The target is an AlpA family phage regulatory protein from Gammaproteobacteria, possibly a single domain of it: MKAEFNSPTSEERLQVLRNNGEPHDRLVREKERQHITSVSRSTAWKLEQVGQFPLRKSIGLKSCGWLLSDLLYWISER

The starting binder is an antibody Fv with heavy and light variable domains: VH: QVQLKQSGPGLVQPGGSLSITCTVSGFSLTKYEVHWVRQSPGKGLEWLGVIWTSGVTHYNTPFTSRLSINKDNSKSQVFFKMNSLQSNDTAIYYCARESQTYPYALDYWGQGTLVTVSA VL: DIQMTQSPVILSVSPGERVSFSCRASQSIYENLHWYQQRTNGSPRLLIKYASILESGIPSRFSGSGSGTDFTLSINSVESEDIADYYCQQILQQPVTFGAGTKLELK

The site spans a helical stretch of the target (S10, E11, R13, L14), loop residues H24 to L27 and L67, and strand residues K57 and I59. The heavy chain mainly faces the helix and the light chain the H24 to L27 loop. Numbering is sequential along each chain, and residues marked heavy or light belong to the binder. All structures and changes in binding are predictions, not measurements. Each round modifies the reference, the best design so far.

Round 1 assesses light Y50→I, and the variant is predicted to fall far short of the reference. In CDR-L2, the tyrosine lies against target L27 and L67. The variant cannot be placed reliably on the target, but a shorter, branched side chain plausibly fails to cover both leucines.

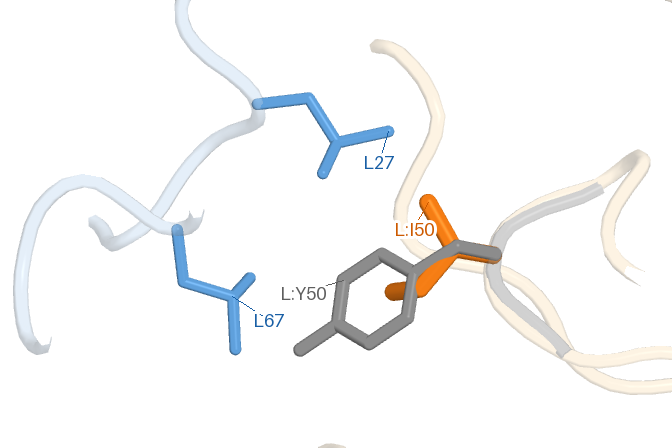
Light Y50→I overlaid on the reference pose near target L27 and L67, with the old side chain gray, the new one orange and target residues blue. These views use one predicted model apiece and draw its polar contacts as dashes; the text counts only contacts that most of the models share.

If heavy P103→V is made, as in round 2, binding is expected to be severely compromised. This CDR-H3 proline rests against target R13 and L67. Valine's position is uncertain. It is also nonpolar, so the loss may reflect the proline ring's shape or its restraint of the loop.

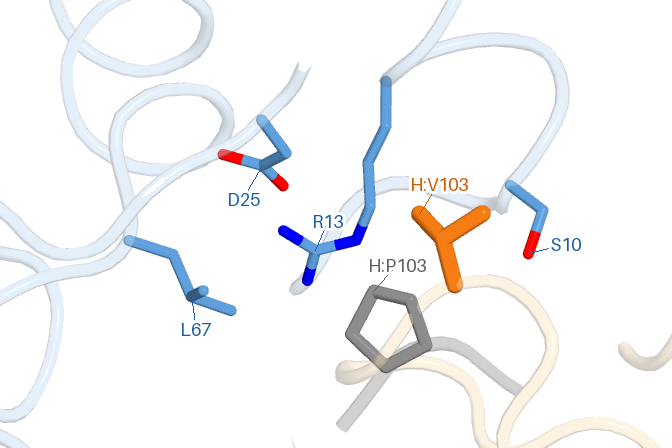
Heavy P103→V with target S10, R13, D25 and L67.

Modelling heavy V56→I/light N32→D/light S52→G in round 3 suggests much poorer binding, with no dependable placement. Heavy V56 and light S52 only graze target E11 and I59, respectively, whereas light N32 hydrogen-bonds to the backbone of target D25. Aspartate would lose the amide donor and bring like charges together, although no substitution is isolated here.

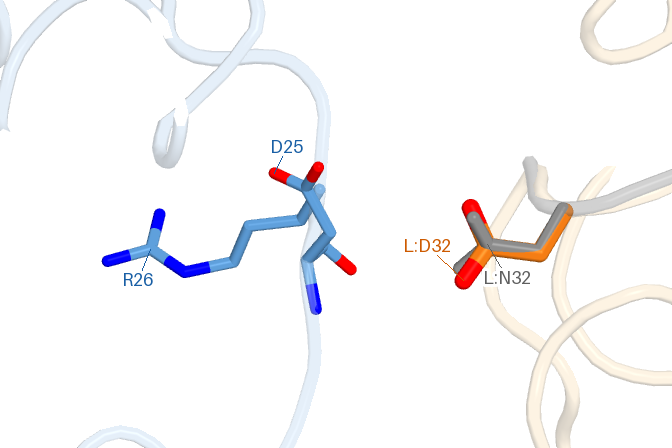
Light N32→D overlaid on the reference pose near target D25 and R26.

Where round 4 introduces heavy E33→D/Q100→V/Y102→N, predicted affinity drops steeply and the binding mode becomes unclear. In the reference, heavy E33 hydrogen-bonds to both the side chain and backbone of target S10, heavy Q100 bonds through its backbone to target R13, and heavy Y102 leans on target K57. All three side chains shrink, so lost reach may matter, but their effects cannot be separated.

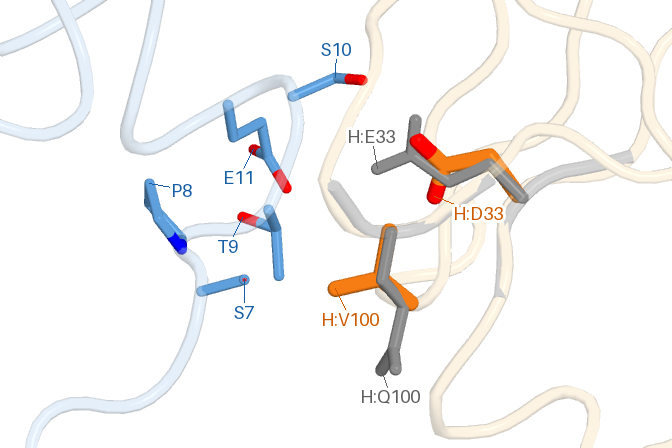
Heavy E33→D/Q100→V overlaid on the reference pose near target S7 to E11.

Swapped into the reference in round 5, heavy T101→K greatly impairs modelled binding. The CDR-H3 threonine brushes target S7, R13, K57 and L67. The variant has no reliable pose, but repulsion between the new lysine and the two basic target residues is a reasonable inference.

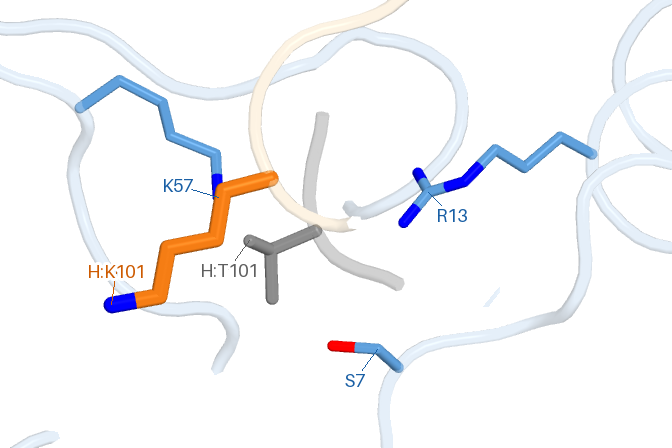
Heavy T101→K with target S7, R13 and K57.

Round 6 tests heavy W52→F/heavy E98→Q/light S52→D, which is predicted to underperform the reference. Heavy W52 covers target S10 and E11, heavy E98 hydrogen-bonds to that same serine, and light S52 skims target I59. A smaller ring, a neutralized acceptor and a new charge arrive together, and without a trustworthy pose none can be singled out.

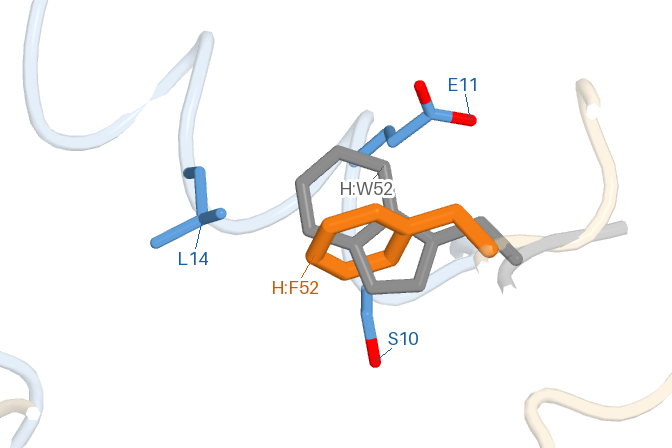
Heavy W52→F with target S10, E11 and L14.

With light L92→V in round 7, binding would probably be much weaker. The CDR-L3 leucine sits against target H24. Valine is one carbon shorter and may not reach the histidine ring, though its contacts cannot be assigned.

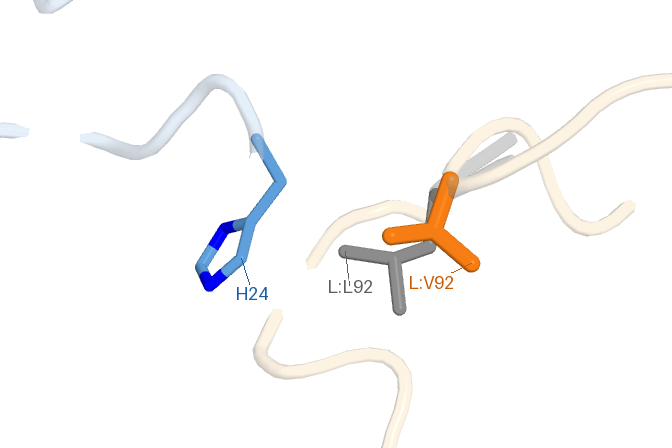
Light L92→V with target H24.

For round 8, calculations on heavy V56→T/heavy P103→E/light Y50→W point to far poorer binding and an unresolved pose. Heavy V56 is peripheral, at target E11, but heavy P103 and light Y50 both touch target L67. Added charge and bulk around that leucine could each be costly.

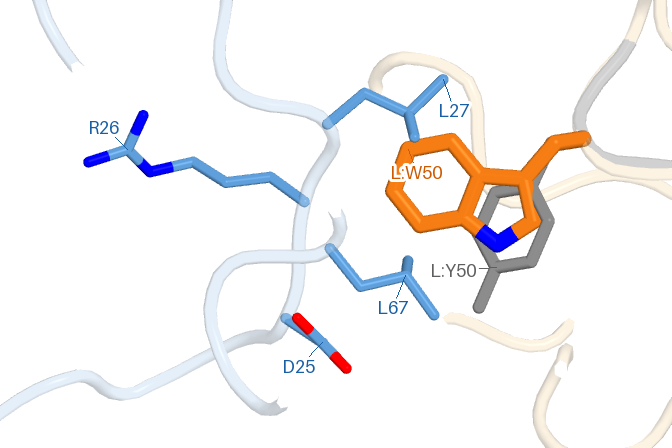
Light Y50→W overlaid on the reference pose near target D25, R26, L27 and L67.

When light E31→R is made in round 9, computed affinity falls sharply. The CDR-L1 glutamate has only a glancing contact with target L27, and the variant cannot be positioned with confidence. The contacts do not explain so large an effect from this charge reversal.

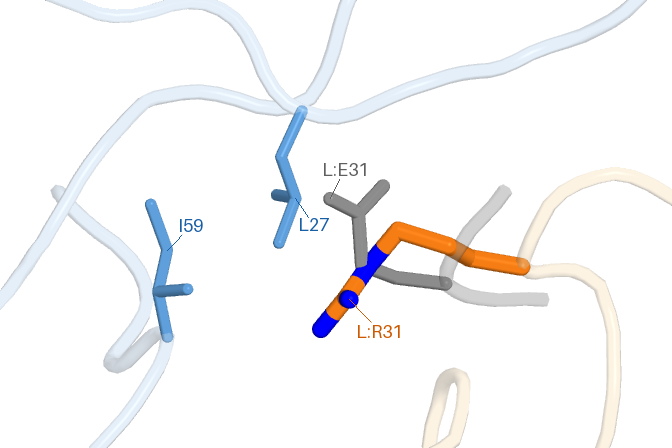
Light E31→R with target L27 and I59.

Introduced in round 10, heavy W52→R/heavy Y102→R/light V96→H badly weakens predicted binding and leaves the pose in doubt. Light V96 has no consistent target contact, but the two aromatic residues lie against target S10, E11 and K57. Losing both rings and putting arginine beside the target's lysine are possible causes.

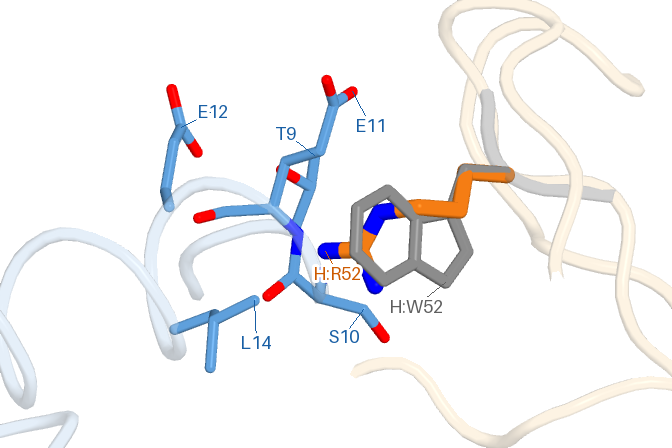
Heavy W52→R overlaid on the reference pose near target T9 to E12 and L14.

Round 11 assesses heavy W52→F/heavy T101→E/light Y30→L, and the variant is predicted to far outperform the reference. Heavy F52 keeps the contacts with target S10 and E11 and adds L14. Heavy E101 still only brushes target S7, R13, K57 and L67, though its charge may suit the basic pair. Light Y30 grazed target H24, whereas light L30 settles against target R26. Light L92 also gains a backbone hydrogen bond to target H24. This round cannot apportion the credit, and all three substitutions enter the new reference.

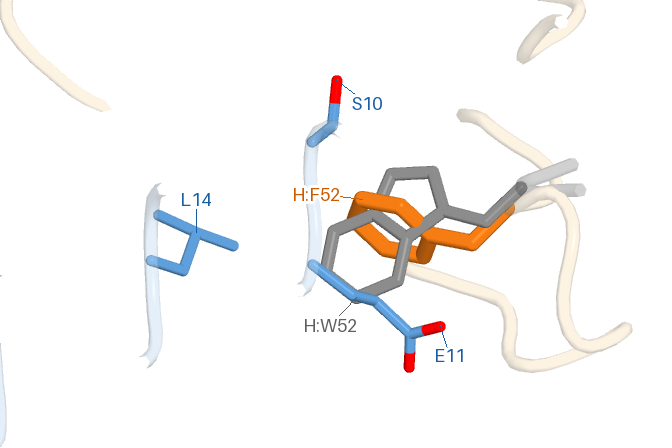
Heavy W52→F with target S10, E11 and L14.

If light Y50→W is made alone, as in round 12, binding is expected to suffer greatly. Tryptophan keeps target L27 and L67 and adds D25 and R26, but heavy E33 loses a hydrogen bond to target S10. The larger ring may shift the whole binder. Since isoleucine also fares poorly, tyrosine appears to have the size and shape that fit here.

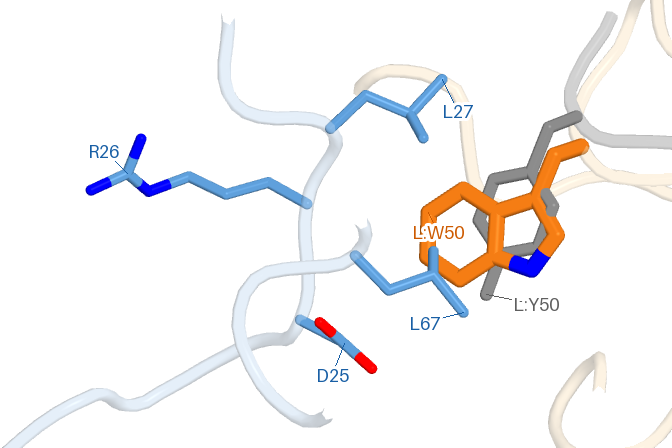
Light Y50→W with target D25, R26, L27 and L67.

Modelling heavy E33→R in round 13 suggests much poorer binding, with no credible placement. The CDR-H1 glutamate accepts hydrogen bonds from the side chain and backbone of target S10. Arginine is a longer donor and presumably cannot reproduce that arrangement.

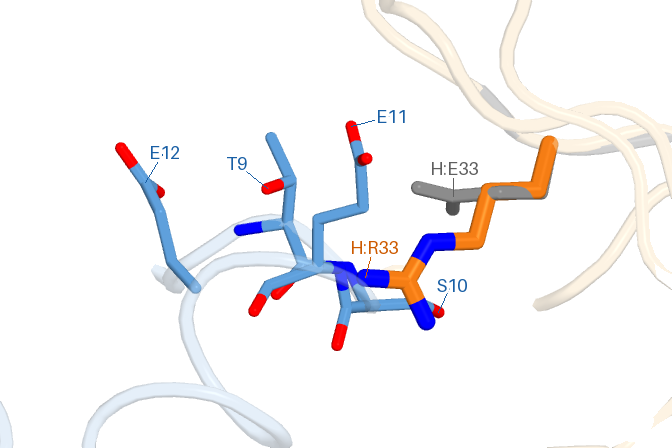
Heavy E33→R overlaid on the reference pose near target T9 to E12.

Where round 14 restores tryptophan with heavy F52→W, predicted affinity drops markedly. The CDR-H2 ring still meets target S10 and E11 but no longer L14. A hydrogen bond from heavy E33 to target S10 disappears, as does the one between the light L92 backbone and target H24. Phenylalanine therefore matters in this background, perhaps by letting both chains seat properly. Its presence in round 6 shows that it does not guarantee a gain in every combination.

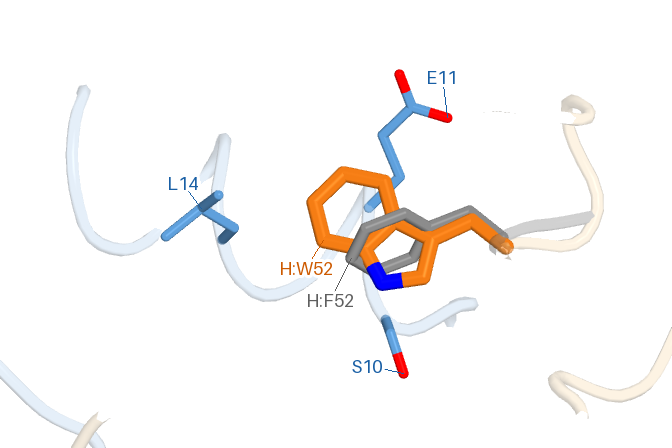
Heavy F52→W with target S10, E11 and L14.

Swapped in during round 15, heavy Q100→R strongly boosts modelled binding. Both residues hydrogen-bond to target R13 through their own backbone, so the contacts do not explain the gain from a longer, positively charged side chain. The substitution is carried into the reference.

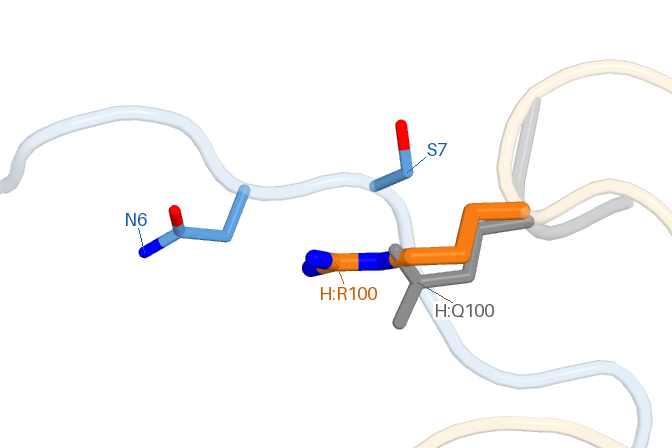
Heavy Q100→R with target N6 and S7.

Round 16 tests heavy S54→D, which is predicted to perform far below the reference. The CDR-H2 serine hydrogen-bonds to target E11. Although the variant's pose is uncertain, replacing a hydroxyl donor with a carboxylate probably turns that attraction into repulsion.

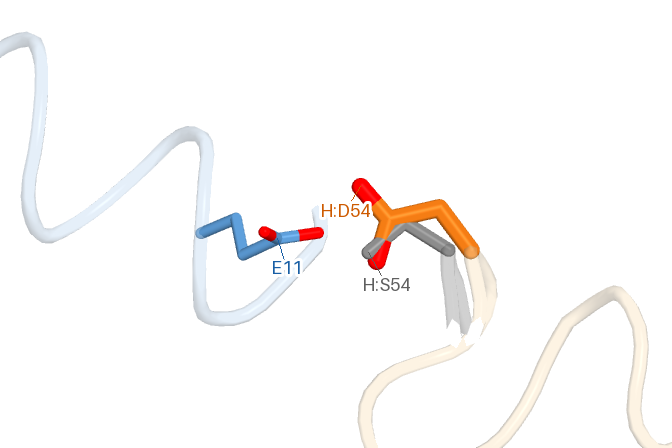
Heavy S54→D overlaid on the reference pose near target E11.

The best design comes from round 15 and carries heavy W52→F/Q100→R/T101→E and light Y30→L. Its interface is confidently modelled, and it is predicted to bind far better than the starting design: VH: QVQLKQSGPGLVQPGGSLSITCTVSGFSLTKYEVHWVRQSPGKGLEWLGVIFTSGVTHYNTPFTSRLSINKDNSKSQVFFKMNSLQSNDTAIYYCARESREYPYALDYWGQGTLVTVSA VL: DIQMTQSPVILSVSPGERVSFSCRASQSILENLHWYQQRTNGSPRLLIKYASILESGIPSRFSGSGSGTDFTLSINSVESEDIADYYCQQILQQPVTFGAGTKLELK

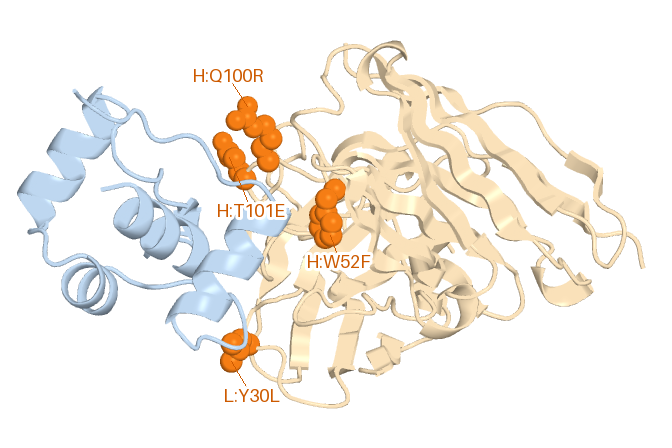
The final complex, with the target pale blue, the binder pale orange and side chains that differ from the start as orange spheres.

At the target helix, the predictions favor the acceptors heavy E33 and E98 beside S10, the donor heavy S54 beside E11, and phenylalanine over tryptophan at heavy 52. In CDR-H3 they favor heavy R100 and P103, both meeting target R13, with heavy Y102 against target K57. Heavy E101 and light L30 are supported only as part of a combination.

Along the target loop, the favored design places light L92 at H24, the amide of light N32 at the D25 backbone, light L30 at R26, light E31 at L27, and light Y50 across L27 and L67. Light I53 adds nonpolar contact with target K57 and I59. The predictions disfavor an acid at heavy 54, lysine at heavy 101, arginine at heavy 33 or light 31, valine at heavy 103 or light 92, and isoleucine or tryptophan at light 50. Extra contact appears not to help when it costs the hydrogen bonding at target S10.